# Mutating a minibinder against the TOC75-3 POTRA domain

Our target is the POTRA domain of the chloroplast protein TOC75-3 from Arabidopsis thaliana.

Target sequence: TWQSADRFRCINVGLMVQSKPIEMDSDMTDKEKLEYYRSLEKDYKRRIDRARPCLLPAPVYGEVMQMLRDQGKVSARLLQRIRDRVQKWYHDEGYACAQVVNFGNLNTKEVVCEVVEG

Starting binder sequence: SEEELSEELEAIIDEALEVAESGGGFDAQIKVLELLEEAEEKAESPEEFLRFHRQLLRRMHPNSPAIRLVFQFYEAYEEAAEEQ

Structure prediction before any mutation:
């Protein structure tokens, strides 16, 4: 039973360090991979707990939360709409290089949007 | 257990793997999510879609930038299936 998201959090992730996928031993069992992925989720939750909030004002948060409530289910189209709205605000305010670079917590009621503010 | 996927779902896995290796930005995340949505629509049963998900997770490199997206949806779908 998939949970509908109805809350929104935008975090400032600073400079995004691009890295190529690390070459890893492909001998991991399915169980070992799942445990690793669960650890990545724990690490992510710790990271967002400590992240700086975005500059977005309350009206933009309100607009995004309404989009989530109206649709109820996360989809590619919904995330694009959210990205477009968030980036529009930044660009209108003069942050010409601001980019939405990721969404997280998509399996929770609170969607996290990650922005590099520039 | 070993279970086969339709040719169409296999092609979607191949495309998702290629996208996942190309980078980790928003465009890649969106494309992978679009492919998951396409696979869900084309799967003939929830069980086939879950098989698709497991195979995608098995074959995707653990360090892929898209891996958390795929894993998040897998956990949600697996949890829903277990309630049956």
């Amino acid at each position: 039973t998939w949970q509908s998201a109805d809350r929104f959090r935008c975090i400032n992730v600073g400079l995004m360090v691009q890295s190529k996928p690390i070459e890893m031993d492909s001998d991991m069992t399915d169980k070992e991979k799942l445990e690793y992925y669960r650890s990545l989720e724990k690490d992510y939750k710790r990271r967002i707990d400590r992240a700086r909030p975005c500059l977005l004002p309350a009206p933009v948060y309100g607009e995004v939360m309404q989009m989530l409530r109206d649709q109820g289910k996360v989809s590619a189209r919904l995330l694009q709409r959210i990205r477009d709205r968030v980036q529009k605000w930044y660009h209108d305010e003069g942050y010409a290089c601001a980019q939405v670079v990721n969404f997280g917590n998509l399996n929770t009621k609170e969607v996290v949007c990650e922005v590099v503010e520039g | 257990s070993e279970e086969e996927l339709s040719e169409e779902l296999e092609a979607i896995i191949d495309e998702a793997l290629e996208v996942a290796e190309s980078g980790g930005g928003f465009d890649a995340q969106i494309k992978v999510l679009e492919l998951l949505e396409e696979a869900e629509e084309k799967a003939e049963s929830p069980e086939e879609f879950l098989r698709f998900h497991r195979q995608l997770l098995r074959r995707m490199h653990p360090n892929s930038p898209a891996i958390r997206l795929v894993f998040q949806f897998y956990e949600a779908y697996e949890e829903a299936a277990e309630e049956q």

Every structure and binding outcome here is computed, not measured.

1. We begin by mutating the binder's isoleucine 67 to valine and phenylalanine 71 to tyrosine, both in helix 4. Ile67 rests on the target's Tyr37, while Phe71 lies along the target helix bearing Leu34, Tyr37, Arg38 and Glu41. The prediction for this pair is affinity-neutral, so the starting design remains the running best. Val67 still reaches Tyr37, and Tyr71 gives up Leu34 but hydrogen-bonds to Arg38, perhaps an even trade.

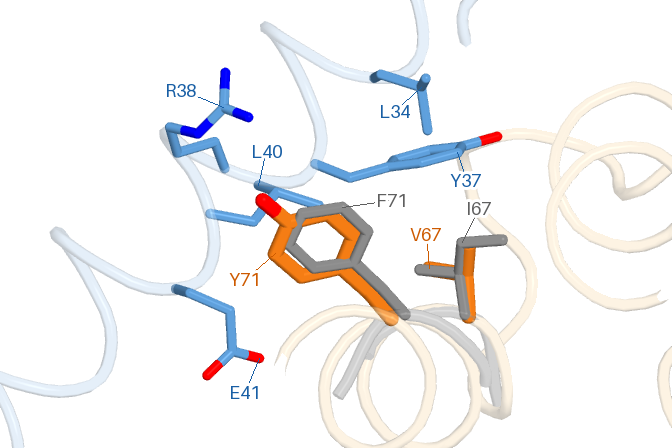
Isoleucine 67 to valine and phenylalanine 71 to tyrosine, with old side chains in gray, new ones in orange, and target residues, including Tyr37 and Arg38, in blue. Throughout, dashed lines are the polar contacts of just the one model drawn; the text goes by what most predictions agree on, which may be fewer bonds.

2. Next we mutate phenylalanine 71 to tryptophan, enlarging the ring that covers the target's Leu34, Tyr37, Arg38 and Glu41. This variant likely ranks alongside the running best and is not kept. Trp71 holds the same neighbors and hydrogen-bonds to Glu41, but the binder's Gln72 loses its own bond to that residue, which may cancel any benefit.

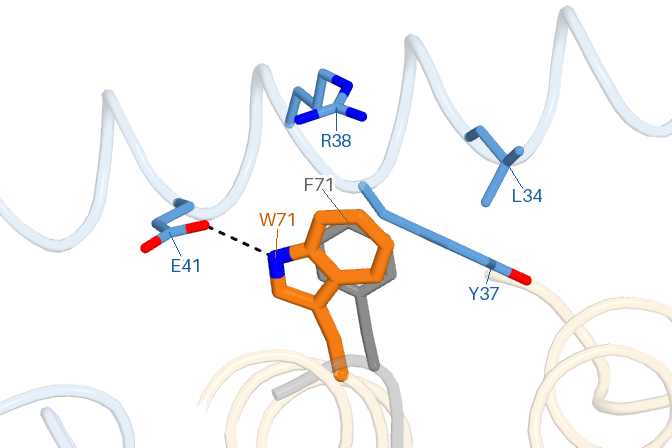
Phenylalanine 71 to tryptophan, beside the target's Leu34, Tyr37, Arg38 and Glu41.

3. In a binder loop, we mutate glycine 24 to proline. The glycine only grazes the target's Val101. Our computation predicts unchanged binding, and glycine stays. Pro24 makes no lasting contact with the target, and restricting the backbone here seems to offer little.

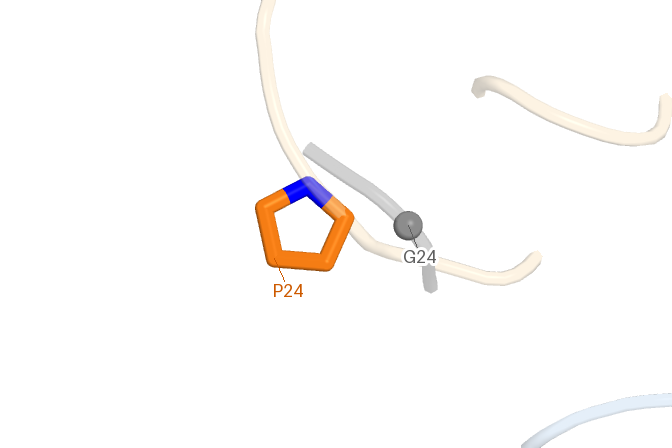
Glycine 24 to proline, with no target residue near enough to draw.

4. Now we pair glutamine 29 to methionine, in helix 2, with asparagine 63 to glycine, in the loop before helix 4. Gln29 touches and hydrogen-bonds to the target's Asn102. Asn63 sits against the target's Pro21, Ile22 and Met24, bonding to the Ile22 backbone. The variant gains slightly in predicted affinity and becomes the running best. Met29 lies against the target's Asn102 and Phe103, while Gly63 merely brushes Ile22. Added hydrophobic packing or a freer loop could be responsible, and this trial cannot separate them.

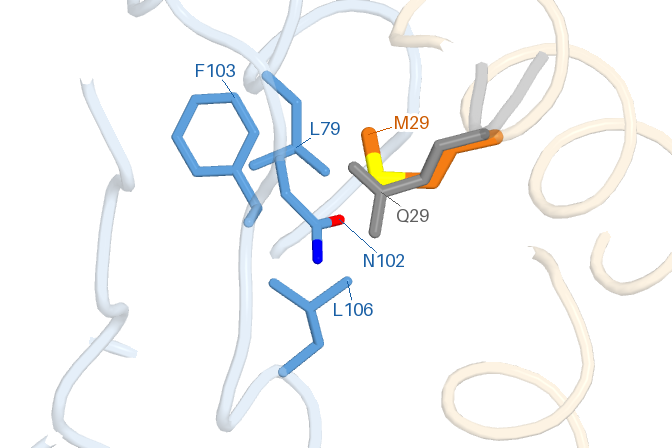
Glutamine 29 to methionine, near the target's Leu79, Asn102, Phe103 and Leu106.

5. Back in helix 4, we mutate glutamine 72 to leucine. Gln72 hydrogen-bonds to the target's Glu41 and also touches Asn105 and Asn107. So edited, the binder is expected to bind about as strongly, and we keep glutamine. Leu72 contacts only Glu41 and its side chain cannot hydrogen-bond, which suggests that these polar contacts are dispensable.

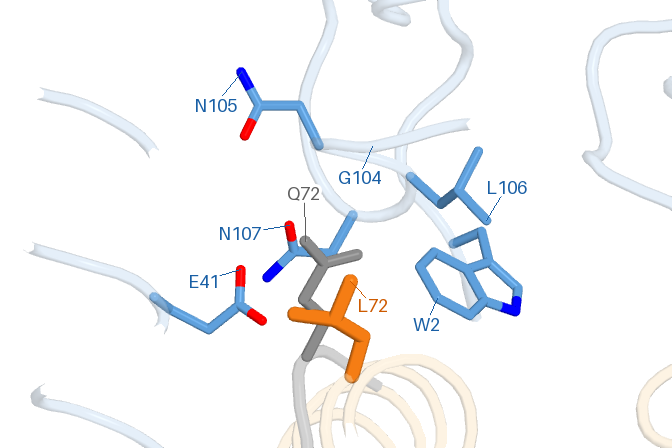
Glutamine 72 to leucine, with target residues including Glu41, Asn105 and Asn107.

6. On this running best, we again mutate isoleucine 67 to valine and phenylalanine 71 to tyrosine. Both old residues touch the target's Tyr37, and Phe71 also meets Leu34, Arg38 and Glu41. With the pair in place, the binder is predicted to bind as before, so neither is carried forward. Val67 keeps Tyr37, and Tyr71 retains just Tyr37 and Arg38. Covering the middle of this patch may be enough.

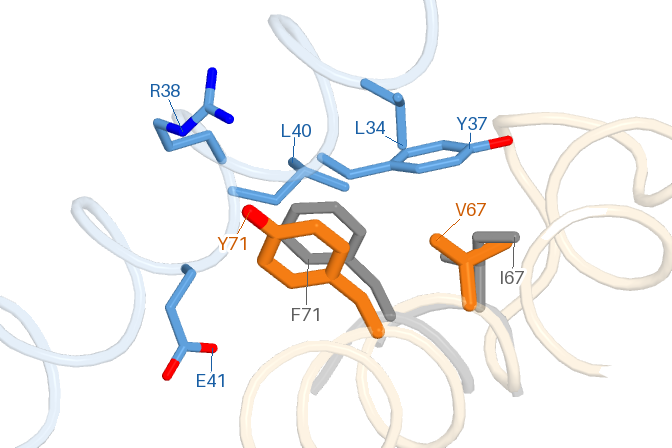
Isoleucine 67 to valine and phenylalanine 71 to tyrosine, facing the target's Leu34, Tyr37, Arg38, Leu40 and Glu41.

7. Further along helix 4, we mutate glutamate 75 to isoleucine. Glu75 forms a salt bridge with the target's Arg38. The computed verdict is affinity-neutral, and the running best stands. Ile75 hardly reaches Arg38, so the bridge probably contributes little, as is common for charge pairs that compete with water.

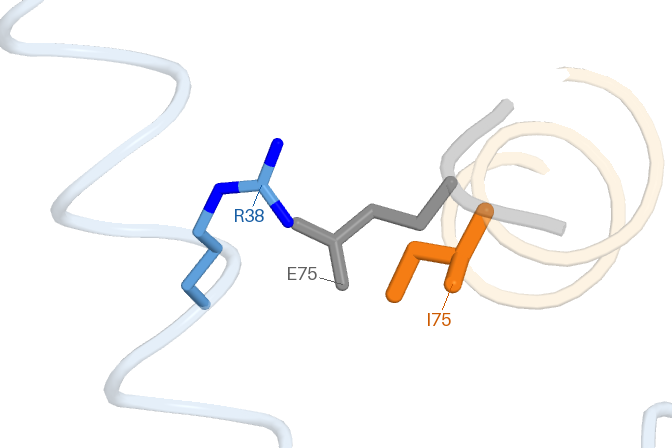
Glutamate 75 to isoleucine, next to the target's Arg38.

8. Here we combine methionine 29 to phenylalanine with phenylalanine 71 to tyrosine. On the target, Met29 contacts Asn102 and Phe103, and Phe71 contacts Leu34, Tyr37, Arg38 and Glu41. The predictions place this variant level with the running best, and it is set aside. Phe29 exchanges Asn102 for the target's Leu79, while Tyr71 loses Leu34. Both sites appear to accommodate a somewhat larger side chain.

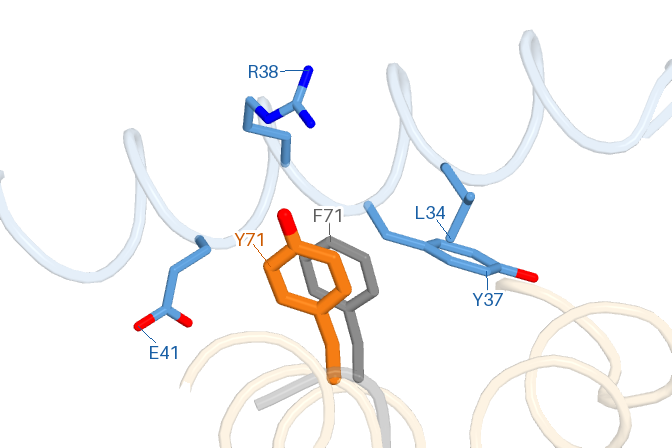
Phenylalanine 71 to tyrosine, with the target's Leu34, Tyr37, Arg38 and Glu41.

9. We then mutate phenylalanine 71 to methionine, replacing the ring on the target's Leu34, Tyr37, Arg38 and Glu41 with a flexible chain. Our screen predicts no real change in binding, so phenylalanine remains. Met71 still covers Leu34, Tyr37 and Arg38, implying that hydrophobic bulk can serve here without an aromatic ring.

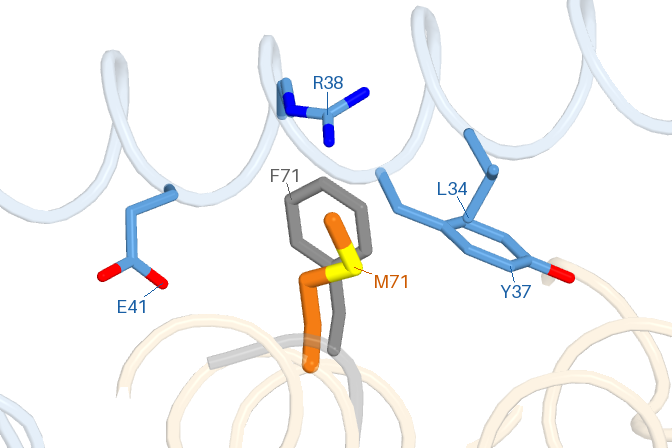
Phenylalanine 71 to methionine, alongside the target's Leu34, Tyr37, Arg38 and Glu41.

10. This trial mutates glutamate 37 to tryptophan in helix 2 and arginine 58 to aspartate in helix 3. The binder's Glu37 touches the target's Ser75 and hydrogen-bonds to the Ala76 backbone. Arg58 forms a salt bridge with the target's Asp30 and, through its backbone, bonds to Lys33. The variant loses a great deal of predicted affinity and is dropped. The binder shifts on the target, with Trp37 against the target's Trp2, Val74, Ser75 and Ala76. Asp58 pairs with Lys33 but brings its negative charge close to Asp30. That repulsion, the bulky ring replacing a hydrogen bond, or both could explain the loss.

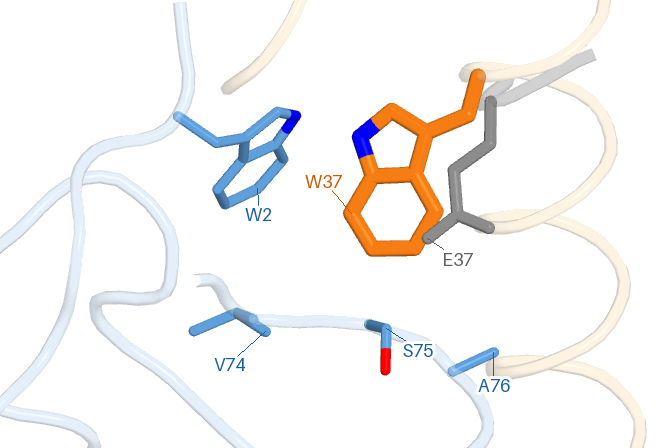
Glutamate 37 to tryptophan, by the target's Trp2, Val74, Ser75 and Ala76.

11. We now revert methionine 29 to glutamine, leaving Gly63 in place. Met29 leans on the target's Asn102 and Phe103. The edited binder is expected to bind about as strongly, so methionine stays. Gln29 hydrogen-bonds to Asn102 and the Phe103 backbone, apparently a fair substitute for methionine's packing. This hints that Gly63 mattered in trial 4, though so slight a gain is hard to assign.

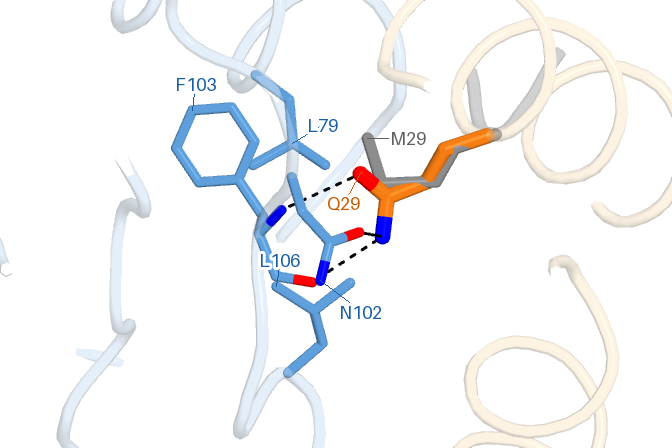
Methionine 29 to glutamine, near the target's Leu79, Asn102, Phe103 and Leu106.

12. Early in helix 2, we mutate alanine 28 to proline. Ala28 has no persistent contact with the target. With this mutation, the binder is predicted to bind more tightly, and we have a new running best. Pro28 makes no steady contact either. Elsewhere, the binder's Phe26 gains a backbone-to-backbone hydrogen bond with the target's Val101, and its Gln72 bonds to the target's Asn105 backbone. Proline may steady the start of the helix, but the Val101 bond also appears in neutral trials 9 and 11, so that bond alone does not explain the gain.

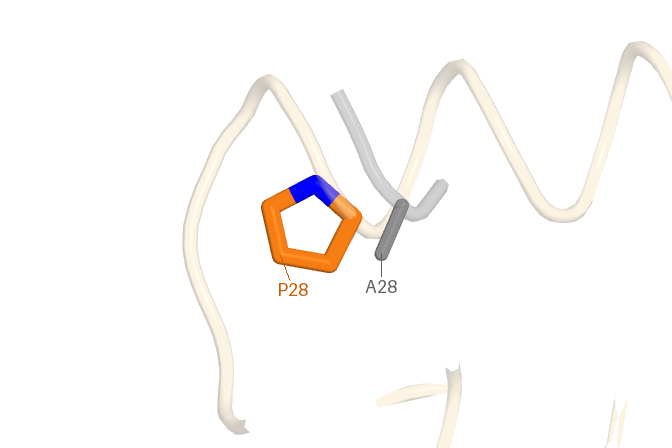
Alanine 28 to proline, with no target residue within drawing distance.

13. With Pro28 carried forward, we revisit isoleucine 67 to valine and phenylalanine 71 to tyrosine. Ile67 still rests on the target's Tyr37, and Phe71 on Leu34, Tyr37, Arg38 and Glu41. The pair is computed to be affinity-neutral and is not adopted. Val67 holds Tyr37 and Tyr71 loses only Leu34, so these conservative mutations probably preserve the packing that matters.

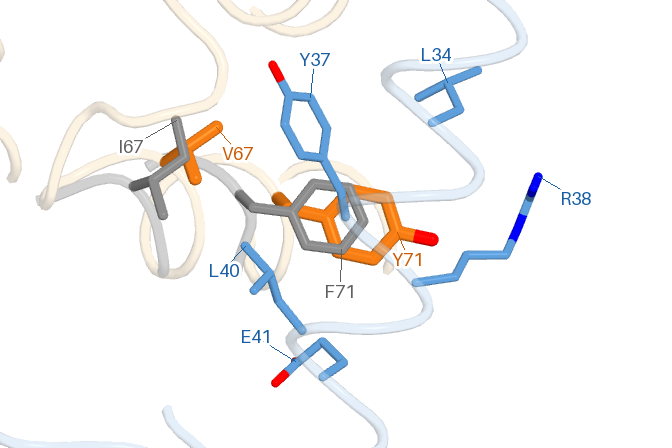
Isoleucine 67 to valine and phenylalanine 71 to tyrosine, opposite target residues including Tyr37, Arg38 and Glu41.

14. Within helix 4, we mutate phenylalanine 71 to tyrosine and tyrosine 77 to glutamine. Phe71 occupies its usual patch around the target's Tyr37, and Tyr77 lies against the target's Trp2. This binder likely ranks slightly below the running best, which we retain. Tyr71 keeps Tyr37, Arg38 and Glu41, while Gln77 leaves Trp2 and only skims the target's Thr1. Since Tyr71 is tolerated in earlier pairs, losing the ring at 77 is the likelier cause.

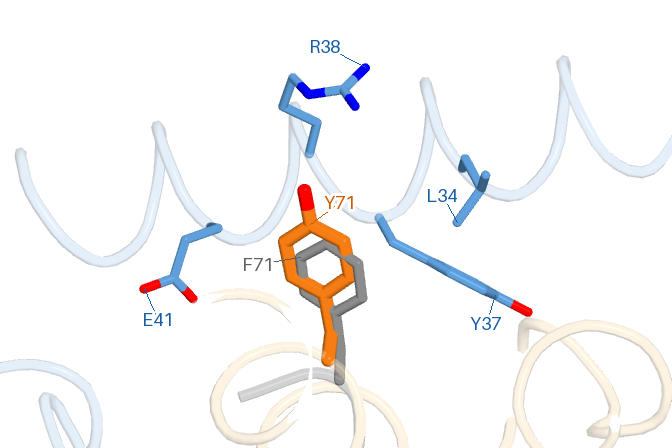
Phenylalanine 71 to tyrosine, beside the target's Leu34, Tyr37, Arg38 and Glu41.

15. Next come phenylalanine 26 to tyrosine, in helix 2, and methionine 60 to valine, in the loop after helix 3. Phe26 nestles among the target's Leu79, Gln80, Arg83 and Phe103, with its backbone bonded to Val101. Met60 just grazes the target's Lys33 and Tyr37. Our computation predicts stronger binding, and both mutations join the running best. Tyr26 keeps the backbone bond and lies against Arg83, Val101 and Phe103, while Val60 scarcely meets Tyr37. The binder's Met29 now reaches Leu79, and its Arg68 touches the target's Leu40 and forms a salt bridge with Glu41. The more polar ring may settle better beside Arg83, although Val60 could also contribute.

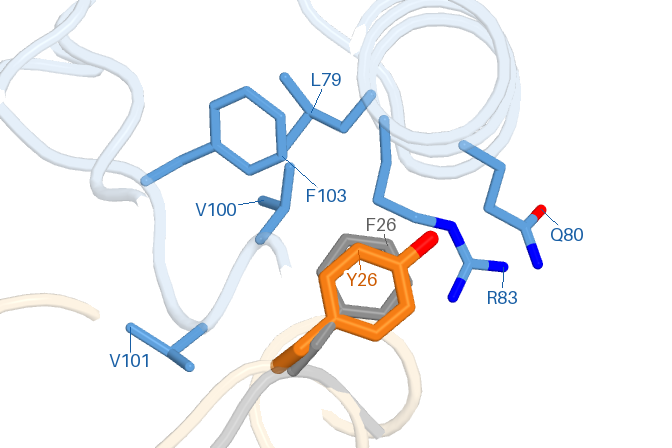
Phenylalanine 26 to tyrosine, among target residues including Arg83, Val101 and Phe103.

16. Keeping Val60, we mutate tyrosine 26 to phenylalanine and phenylalanine 71 to tyrosine. On the target, Tyr26 touches Arg83, Val101 and Phe103, and Phe71 touches Leu34, Tyr37, Arg38 and Glu41. This binder is expected to bind less strongly and is discarded. Phe26 adds the target's Gln80 and Val100, but Tyr71 loses Arg38, and the binder's Met29 and Arg68 let go of the target's Leu79 and Leu40, respectively. Given the earlier tolerance of Tyr71, this points toward a preference for tyrosine at 26, without isolating it.

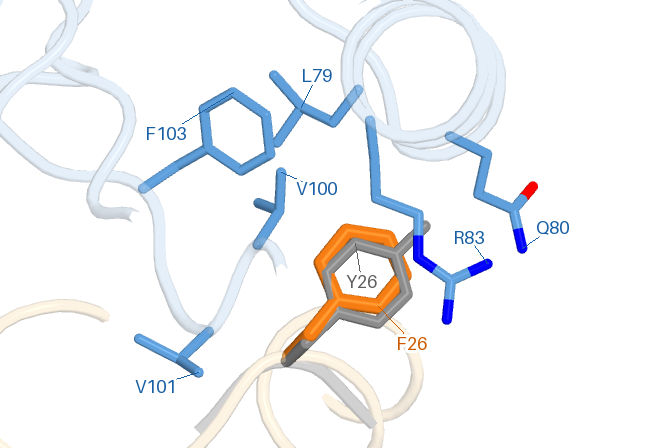
Tyrosine 26 to phenylalanine, among target residues including Arg83, Val101 and Phe103.

17. We pair phenylalanine 71 to tyrosine with tyrosine 77 to arginine. Phe71 covers the target's Leu34, Tyr37, Arg38 and Glu41, while Tyr77 now only brushes the target's Trp2. With both mutations, the binder is predicted to bind far more loosely, and the running best stands. Tyr71 keeps the same neighbors, and Arg77 touches Trp2 and hydrogen-bonds to the target backbone at Thr1 and Trp2. These contacts do not explain so large a loss. Together with trial 14, the result suggests that Tyr77 matters, perhaps by supporting the binder's own fold.

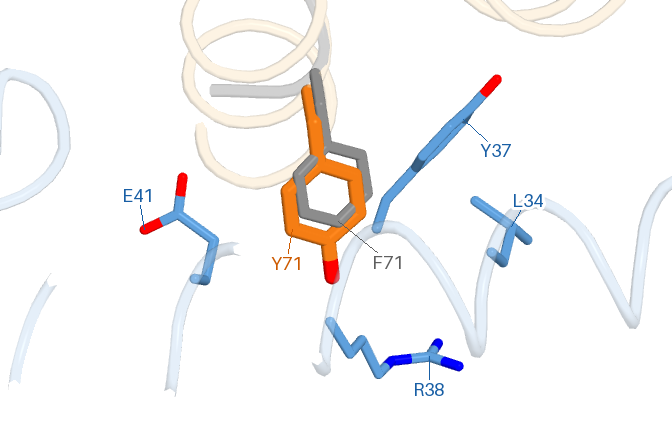
Phenylalanine 71 to tyrosine, facing the target's Leu34, Tyr37, Arg38 and Glu41.

The overall best design comes from trial 15 and is predicted to bind far better than the start, with a confidently modelled interface. It carries phenylalanine 26 to tyrosine, alanine 28 to proline, glutamine 29 to methionine, methionine 60 to valine and asparagine 63 to glycine.

Final binder sequence: SEEELSEELEAIIDEALEVAESGGGYDPMIKVLELLEEAEEKAESPEEFLRFHRQLLRRVHPGSPAIRLVFQFYEAYEEAAEEQ

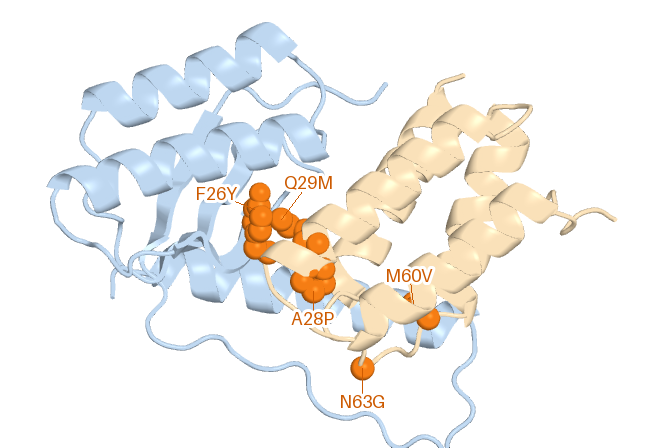
The final complex, with the target in pale blue, the binder in pale orange, and side chains that differ from the start as orange spheres.

So what does this target want from a binder? On helix 2, the predictions favor an aromatic residue at 26, probably tyrosine, against the target's Arg83, Val101 and Phe103. They also favor proline at 28, the only mutation that helps when made alone. The binder's hydrophobic Met29, Ile30 and Leu33 cover the surface around the target's Ala76 and Leu79, though position 29 also accepts glutamine. Further along, the binder's acidic Glu37 and Glu40 meet the target's Ala76 backbone and Lys73.

Around the target's Tyr37, the favored design places nonpolar side chains at 57, 62, 67 and 71, and several large, mostly hydrophobic residues do about equally well at 71. The binder's Arg58 and Arg68 complement the target's Asp30 and Glu41, and its Phe73 rests on the target's Trp2 and Leu106. The polar contacts from binder positions 72 and 75 each appear optional.

The predictions argue against combining a bulky residue at binder position 37 with an acid at 58, and against replacing Tyr77 with glutamine or arginine. Both cautions come from paired mutations, so the share of each position remains an inference.